A lone lysine stood out from a helical face rich in alanines on the target, a copper chaperone from Burkholderiales. The binder was an antibody Fv, and its residues are numbered sequentially along the heavy and light chains. No binding was measured; every structure and outcome here is a computed prediction.

Target sequence: MNTEHTFQVPDLSCGHCVASVTKALAPLGAQVQADPTTKQVRVSAPESVGRDRLVQALQAAGYPPAEG

Starting design: VH: QVQLPESGPRLVKPSETLSLTCSVSGESINNENRAWTWIRQHPGKGLEWIGNIFQSGNTFYSPSLKTRLTISIDTSKNQFYLRLNSATAADTAVYYCARISYDYYSGRNLVFYMDVWGQGTTVTVSS VL: DIVMTQSPLSLPVTPGEPASISCRSSQSVVDPNGNNYLDWYLQKPGQSPQLLIYLASNRFSGVPDRFSGSGSGTYFTLKISRVEAEDVGVYYCMQDLVVPDTFGQGTKVEIK

Folding the sequences together gives this model.
């Protein structure tokens, strides 16, 4: 069972950035829809994967989400 | 200690499907800190990445192969698989499976690398 | 696709002397945190590839300290301070920042 998360990622600027974010979240079982124009990242991840874990992975990849 | 033996037919006829199995021993394939990878090496040539699969079933495929390529995983058998449809002589190669280890533990940097490789299996596509 | 270009493609060496291999990427392999997603592998004769260096400069567990990696952005170097006979084989650089993951052509190191 998957939970949806939405993040604003200010450093998301290009198609390679989208691929990098997708690669970073893939081990967590996440499916990612990212738009470098709006900087929005939508993540569908298993219920067992908490939002904090997704934030940690985004930060580790160099794409920290904005607060709020 | 972790081992990734490849297995499957050594000879494949043109137009048929190339099918290989990687059997993971020494750890569970159902591990969110891993990706499971296929690499090939054509005769006398360098290494070519084919694709990865995660325990979730998520995949990344080489764009040059993706129309013919399926990678699948069976966590209950601790195995992952390669299927390459419509084989041609150009698919003749040594095929390796490999483990990618992901490390988020520092919280500062994402680290990943292919740290365990199988011994390789030669597949020949010929009449 | 990011093209990885190695130089030289063939490197005859004398045991005990240094060796240096370069790798150039057609695009930057650096993430926003400054990490260079550039790995080095060695394939010894008749063997599977083995990891030597990850993130451009980190030696993998068990790799002798005579191996060192350096560089950033699009230009990287693997150095062997004192080549030993067991170091012969084909060395590959690889980037894994961008799909598809891509390897250099390989550098064959052999004893002359």
């Amino acid at each position: 069972m998957n939970t949806e998360h939405t993040f604003q990622v200010p450093d998301l600027s290009c198609g390679h950035c989208v691929a990098s974010v997708t690669k970073a979240l893939a081990p967590l079982g996440a499916q990612v829809q990212a738009d470098p124009t709006t900087k929005q990242v939508r993540v569908s991840a298993p219920e067992s994967v908490g939002r904090d874990r997704l934030v940690q992975a985004l930060q580790a990849a160099g794409y920290p989400p904005a607060e709020g | 200690q972790v081992q990734l033996p490849e297995s499957g037919p050594r000879l494949v006829k043109p137009s048929e499907t190339l099918s290989l199995t990687c059997s993971v021993s020494g750890e569970s394939i159902n591990n969110e800190n891993r990706a499971w990878t296929w690499i090939r090496q054509h005769p006398g040539k360098g290494l070519e990445w084919i694709g990865n699969i995660f325990q979730s079933g998520n995949t990344f495929y080489s764009p040059s192969l993706k129309t013919r390529l399926t990678i699948s995983i069976d966590t209950s058998k601790n195995q992952f698989y390669l299927r390459l449809n419509s084989a041609t002589a150009a698919d003749t190669a040594v095929y390796y499976c490999a483990r990618i280890s992901y490390d988020y533990y520092s919280g500062r940097n994402l680290v990943f690398y292919m740290d365990v490789w199988g011994q390789g299996t030669t597949v020949t596509v010929s009449s | 696709d990011i093209v990885m270009t190695q130089s030289p493609l063939s490197l005859p060496v004398t045991p005990g002397e240094p060796a240096s291999i370069s790798c150039r990427s057609s695009q930057s392999v650096v993430d926003p945190n400054g990490n260079n997603y550039l790995d080095w592998y060695l394939q010894k004769p008749g063997q599977s590839p083995q990891l030597l260096i990850y993130l451009a400069s980190n030696r993998f567990s068990g790799v002798p300290d005579r191996f060192s990696g350096s560089g950033s952005g699009t230009y990287f170097t693997l150095k062997i301070s004192r080549v030993e006979a067991e170091d012969v084989g084909v060395y590959y650089c690889m980037q894994d920042l961008v799909v598809p993951d891509t390897f250099g052509q390989g550098t064959k190191v052999e004893i002359k």

That lysine, target Lys23, formed a salt bridge with light Asp101 and lay against heavy Phe60 and Phe112. Heavy Phe54 and Tyr102 met target Pro27, while CDR-H3 and CDR-L1 gathered around the helix end at target Ala60. Each variant was built on the working design, meaning the best one up to that point.

The first variant combined heavy phenylalanine 54 to tyrosine with heavy tyrosine 102 to proline. Predicted affinity fell far below that of the starting design. Both original rings had rested on target Pro27, and the variant could not be placed reliably. Proline removes an aromatic ring and constrains the backbone, which may have disturbed CDR-H3, but this variant did not separate the mutations.

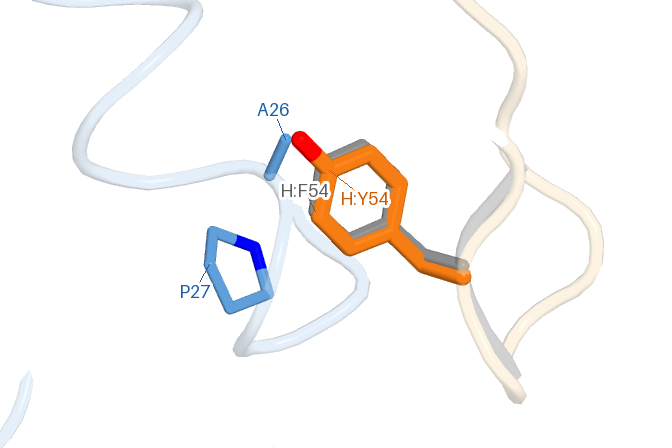
Heavy phenylalanine 54 to tyrosine is laid onto the earlier pose, with the old side chain gray, the new one orange, and target Ala26 and Pro27 blue. In every panel, a dashed line is a polar contact in that particular model; the text goes by what most predictions agree on, which may be fewer bonds.

Changing heavy leucine 110 to methionine loosened binding in the modeled complex. This CDR-H3 leucine had nestled among target Ala24, Ala60 and Ala61, with a backbone hydrogen bond to Ala60. The variant gave no trustworthy pose, so a preference for the compact, branched leucine on these shallow alanines was only an inference.

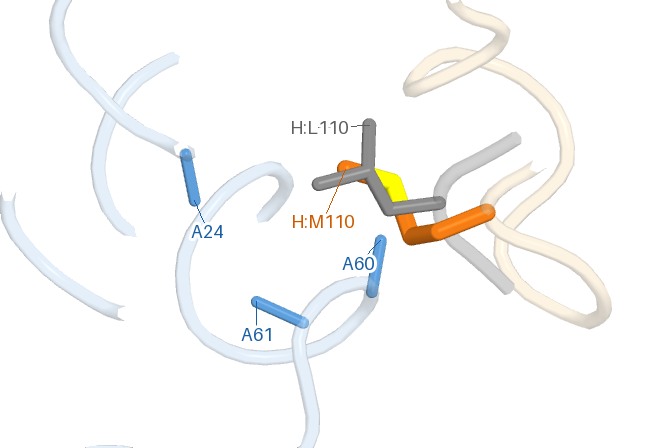
Heavy leucine 110 to methionine is shown with target Ala24, Ala60 and Ala61.

Heavy phenylalanine 54 to leucine, together with light proline 32 to glycine, greatly decreased predicted binding. The phenylalanine, in CDR-H2, had covered target Ala26 and Pro27, and the proline, in CDR-L1, had lain against target Gly62 and Tyr63. The new arrangement was uncertain. Losing a flat ring, loosening the light loop, or both could have been responsible.

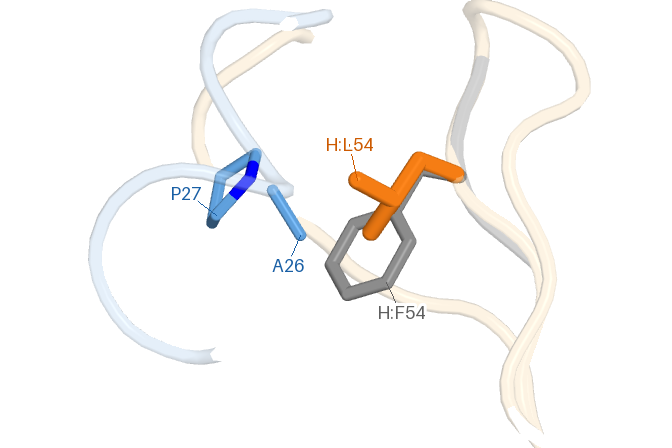
Heavy phenylalanine 54 to leucine is laid onto the earlier pose beside target Ala26 and Pro27.

With heavy phenylalanine 54 to tyrosine and light aspartate 31 to asparagine, modeled engagement of the target intensified. Heavy Tyr54 kept the packing on target Ala26 and Pro27. Light Asn31 formed a hydrogen bond to the backbone of target Ala61, which the aspartate had only grazed; an amide can donate to a carbonyl, whereas a carboxylate cannot. Elsewhere, heavy Tyr102 gained a hydrogen bond to the target Lys23 backbone, and light Gln27 lost its bond to target His16. Neither mutation could be credited alone, and both entered the working design.

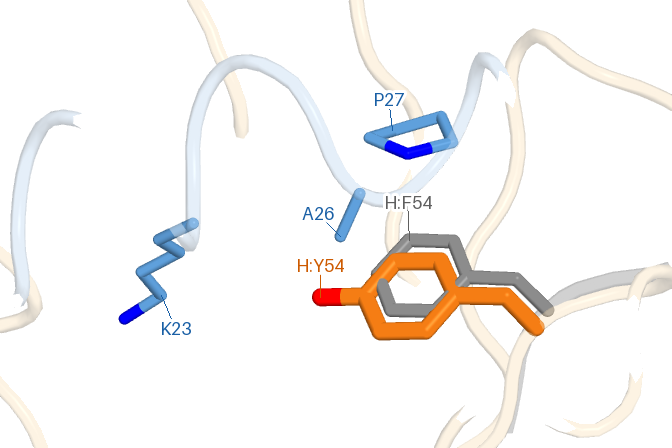
Heavy phenylalanine 54 to tyrosine is shown with target Lys23, Ala26 and Pro27.

In CDR-H3, heavy serine 106 to glycine raised predicted binding. The serine had made no lasting contact, and the glycine merely brushed target Gln56. The gains appeared next door, where heavy Tyr104 now packed against target Ala60 and heavy Gly107 formed a backbone hydrogen bond with the same alanine. Glycine's conformational freedom probably let the loop settle onto the helix end. The mutation was kept.

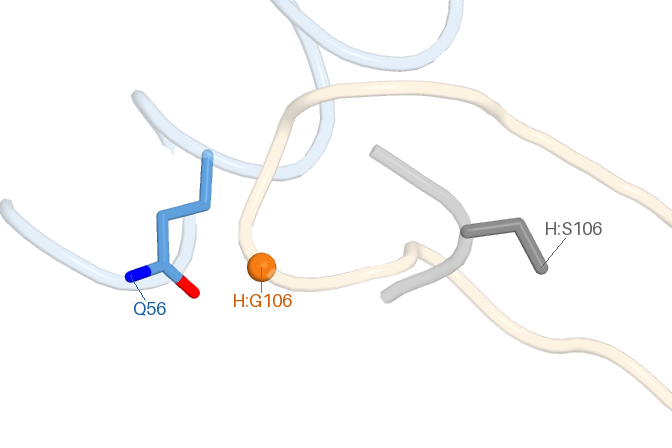
Heavy serine 106 to glycine is shown near target Gln56, with the old binder laid onto the new pose.

For heavy tyrosine 104 to lysine plus heavy leucine 110 to phenylalanine, computed affinity declined steeply from the working design. The tyrosine had bonded to the target Ala24 backbone and covered Ala57 and Ala60, beside the leucine's alanine patch. No dependable pose emerged. A charge on this nonpolar surface and a bulky ring in the leucine's place were both plausible causes.

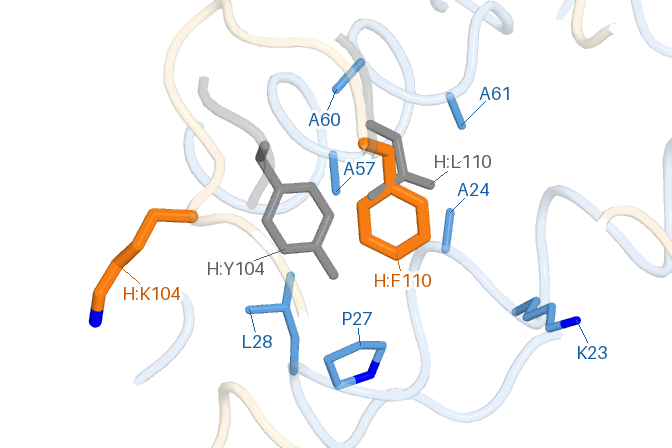
Heavy tyrosine 104 to lysine and leucine 110 to phenylalanine are shown with target residues including Ala24, Ala57, Ala60 and Ala61.

The modeled complex suggested that light valine 98 to leucine made little difference to binding. Either side chain at this CDR-L3 position leaned on target His16, and the extra carbon found no new partner. The working design retained valine.

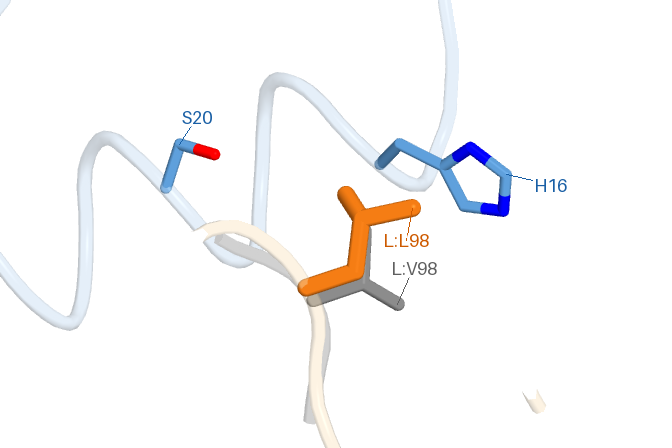
Light valine 98 to leucine is shown with target His16 and Ser20.

Heavy leucine 110 to methionine, now made on the updated working design, sharply decreased predicted binding. Methionine kept the packing on target Ala24 and Ala60 and the backbone bond to Ala60, but no longer covered Ala61. Heavy Gly107 also lost its bond to target Ala60. Leucine's branch apparently spanned the patch in a way that an unbranched hydrophobic chain did not.

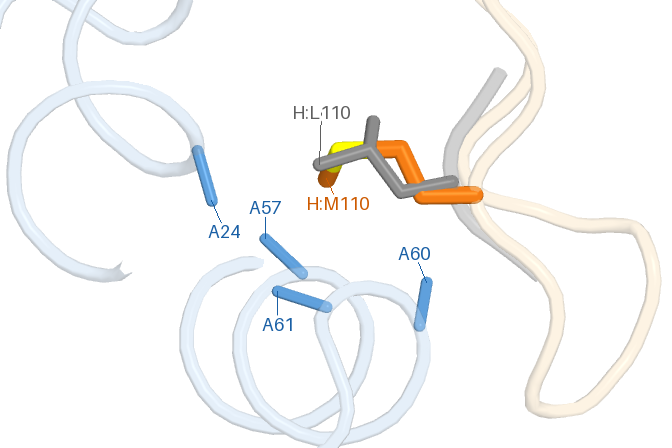
Heavy leucine 110 to methionine is shown among target Ala24, Ala57, Ala60 and Ala61.

With heavy tyrosine 102 to arginine, modeled engagement waned greatly. Arginine still lay against target Pro27, and heavy Ser56 gained a hydrogen bond to the target Ala26 backbone. Further along CDR-H3, however, heavy Tyr104 lost its hold on target Ala24 and Ala57, and heavy Gly107 its bond to target Ala60. The ring may therefore have helped position the loop as well as touching the target.

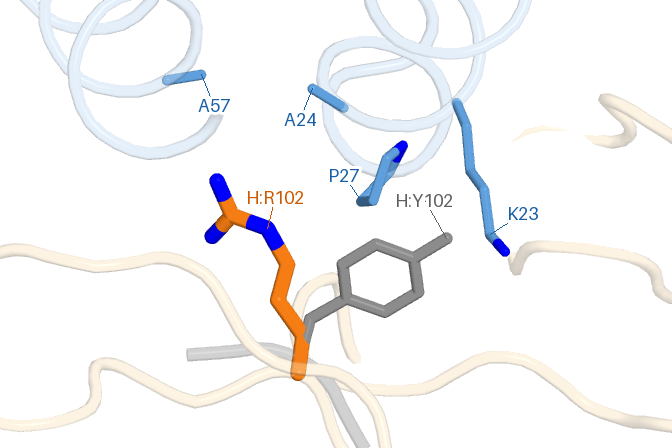
Heavy tyrosine 102 to arginine is shown with target Lys23, Ala24, Pro27 and Ala57.

At the same position, heavy tyrosine 102 to leucine lowered predicted binding. Leucine hardly reached target Pro27, and new contacts from heavy Asn58 to target Ala26 and Gly29 did not compensate. Aromatic faces stack well on proline rings, which could explain why neither leucine nor arginine matched tyrosine.

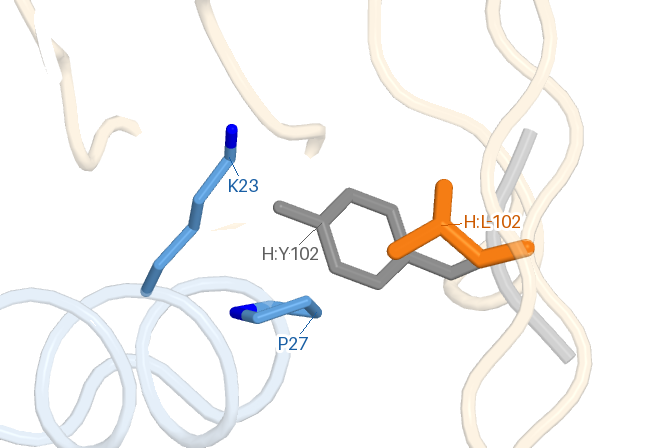
Heavy tyrosine 102 to leucine is shown with target Lys23 and Pro27.

Pairing heavy tyrosine 104 to arginine with light asparagine 33 to arginine brought a large decline in computed affinity. Heavy Arg104 found no stable contact. In CDR-L1, light Arg33 preserved the asparagine's contacts with target Gln59 and Gly62 but not its bond to the Ala60 backbone. Heavy Gly107 and Phe112 let go of target Ala60 and Lys23, respectively, although light Gln27 regained its bond to target His16. Long cationic side chains seemed ill suited to this uncharged patch, but each mutation's share was unresolved.

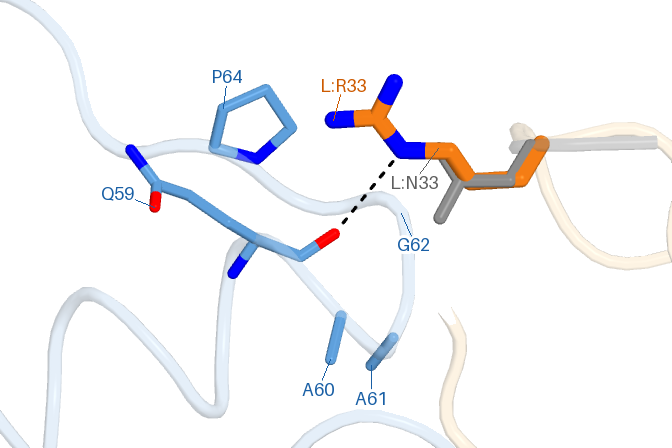
Light asparagine 33 to arginine is shown with target Gln59, Ala60, Ala61, Gly62 and Pro64.

Heavy tyrosine 104 to valine loosened binding in the modeled complex. Valine kept none of the tyrosine's contacts with target Ala24, Ala57 and Ala60, and the heavy Gly107 backbone bond disappeared again. Hydrophobicity alone appeared insufficient without the ring's reach and its hydroxyl.

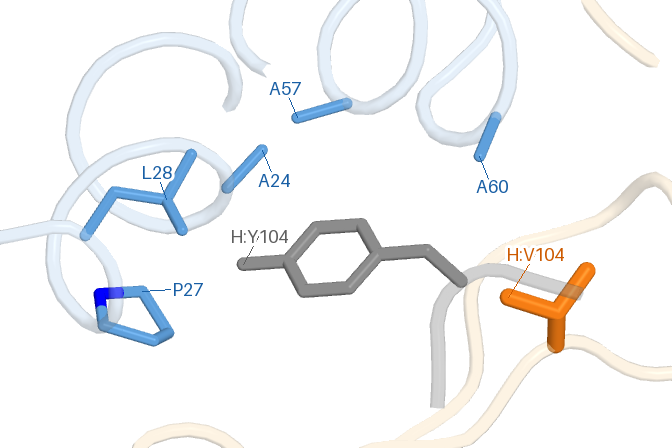
Heavy tyrosine 104 to valine is shown with target Ala24, Pro27, Leu28, Ala57 and Ala60.

According to the prediction, heavy serine 56 to glycine increased binding. This CDR-H2 serine had only skimmed target Ala26 and Gly29, whereas the glycine backbone formed a hydrogen bond with target Gln31. Heavy Asn33 gained a backbone bond with target Pro27, and heavy Gln55 and Asn58 settled against target Gly29 and Ala26, respectively. Removing the side chain likely allowed a closer approach or an easier turn. The mutation joined the working design.

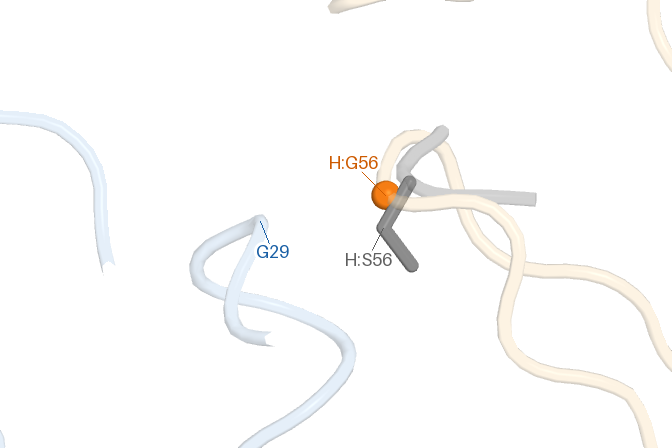
Heavy serine 56 to glycine is shown near target Gly29, with the old binder laid onto the new pose.

With light proline 32 to phenylalanine, modeled engagement persisted essentially unchanged. The ring kept the contacts with target Gly62 and Tyr63 and also reached Asp11, perhaps too polar a partner to reward a nonpolar side chain. Proline stayed in the working design.

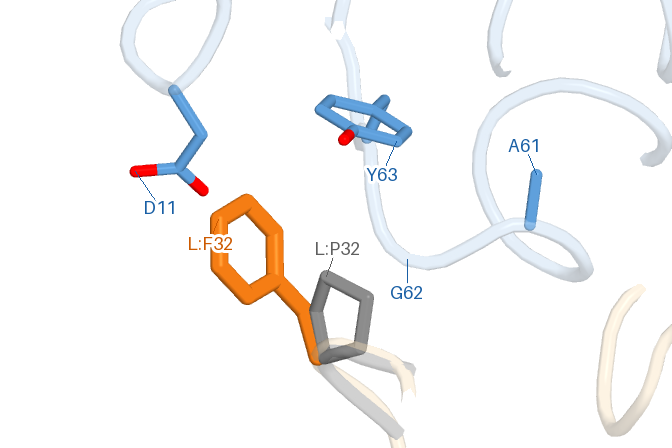
Light proline 32 to phenylalanine is shown with target Asp11, Ala61, Gly62 and Tyr63.

Heavy tyrosine 54 to aspartate, combined with heavy glycine 106 to lysine, lowered predicted binding severely. The tyrosine had covered target Ala26 and Pro27, and the glycine had sat near target Gln56. The variant's pose was too uncertain to show what replaced them. A carboxylate on a nonpolar patch, a less flexible CDR-H3, or both may have been the cause.

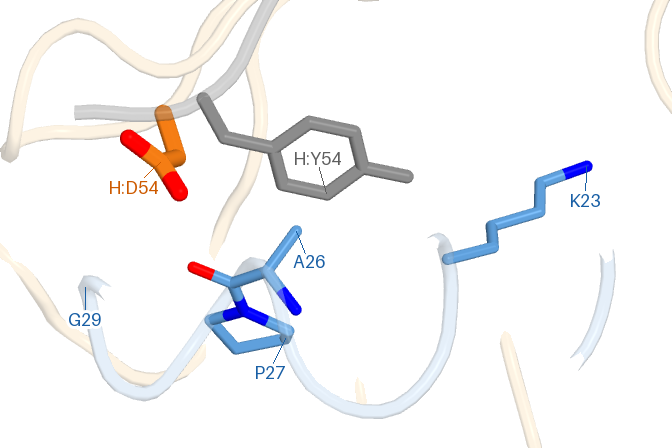
Heavy tyrosine 54 to aspartate is shown with target Lys23, Ala26, Pro27 and Gly29.

The best design overall carried heavy phenylalanine 54 to tyrosine, heavy serine 56 to glycine, heavy serine 106 to glycine and light aspartate 31 to asparagine. It was predicted to bind far better than the start, and its confidently modeled interface also included a salt bridge from heavy Glu32 to target Arg53.

Final design: VH: QVQLPESGPRLVKPSETLSLTCSVSGESINNENRAWTWIRQHPGKGLEWIGNIYQGGNTFYSPSLKTRLTISIDTSKNQFYLRLNSATAADTAVYYCARISYDYYGGRNLVFYMDVWGQGTTVTVSS VL: DIVMTQSPLSLPVTPGEPASISCRSSQSVVNPNGNNYLDWYLQKPGQSPQLLIYLASNRFSGVPDRFSGSGSGTYFTLKISRVEAEDVGVYYCMQDLVVPDTFGQGTKVEIK

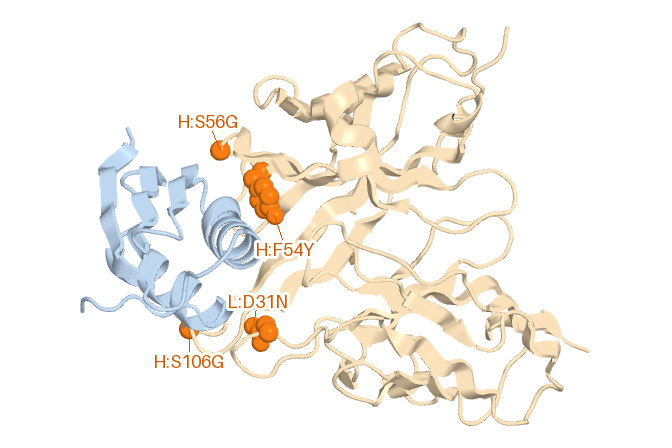
The final complex is shown with the target pale blue, the binder pale orange, and side chains that differ from the start as orange spheres.

The predictions favored a binder that covered this target's small nonpolar residues and bonded to its exposed backbone. That meant aromatic rings at heavy 54 and 102 against target Pro27, and tyrosine at heavy 104 and leucine at heavy 110 over the alanines. Glycines at heavy 56 and 106 were preferred, apparently because they helped their neighbors make contact. Asparagines at light 31 and 33 bonded to the target backbone from Gln59 to Ala61, though neither was tested alone. Light Asp101, never varied, remained the charged partner of target Lys23.

Larger hydrophobic residues at light 32 and 98 were tolerated without predicted gain. The predictions disfavored trading the CDR-H3 tyrosines at heavy 102 and 104 for smaller aliphatic residues, replacing heavy Leu110 even with methionine, and every variant that put a charge over the alanine and proline surface.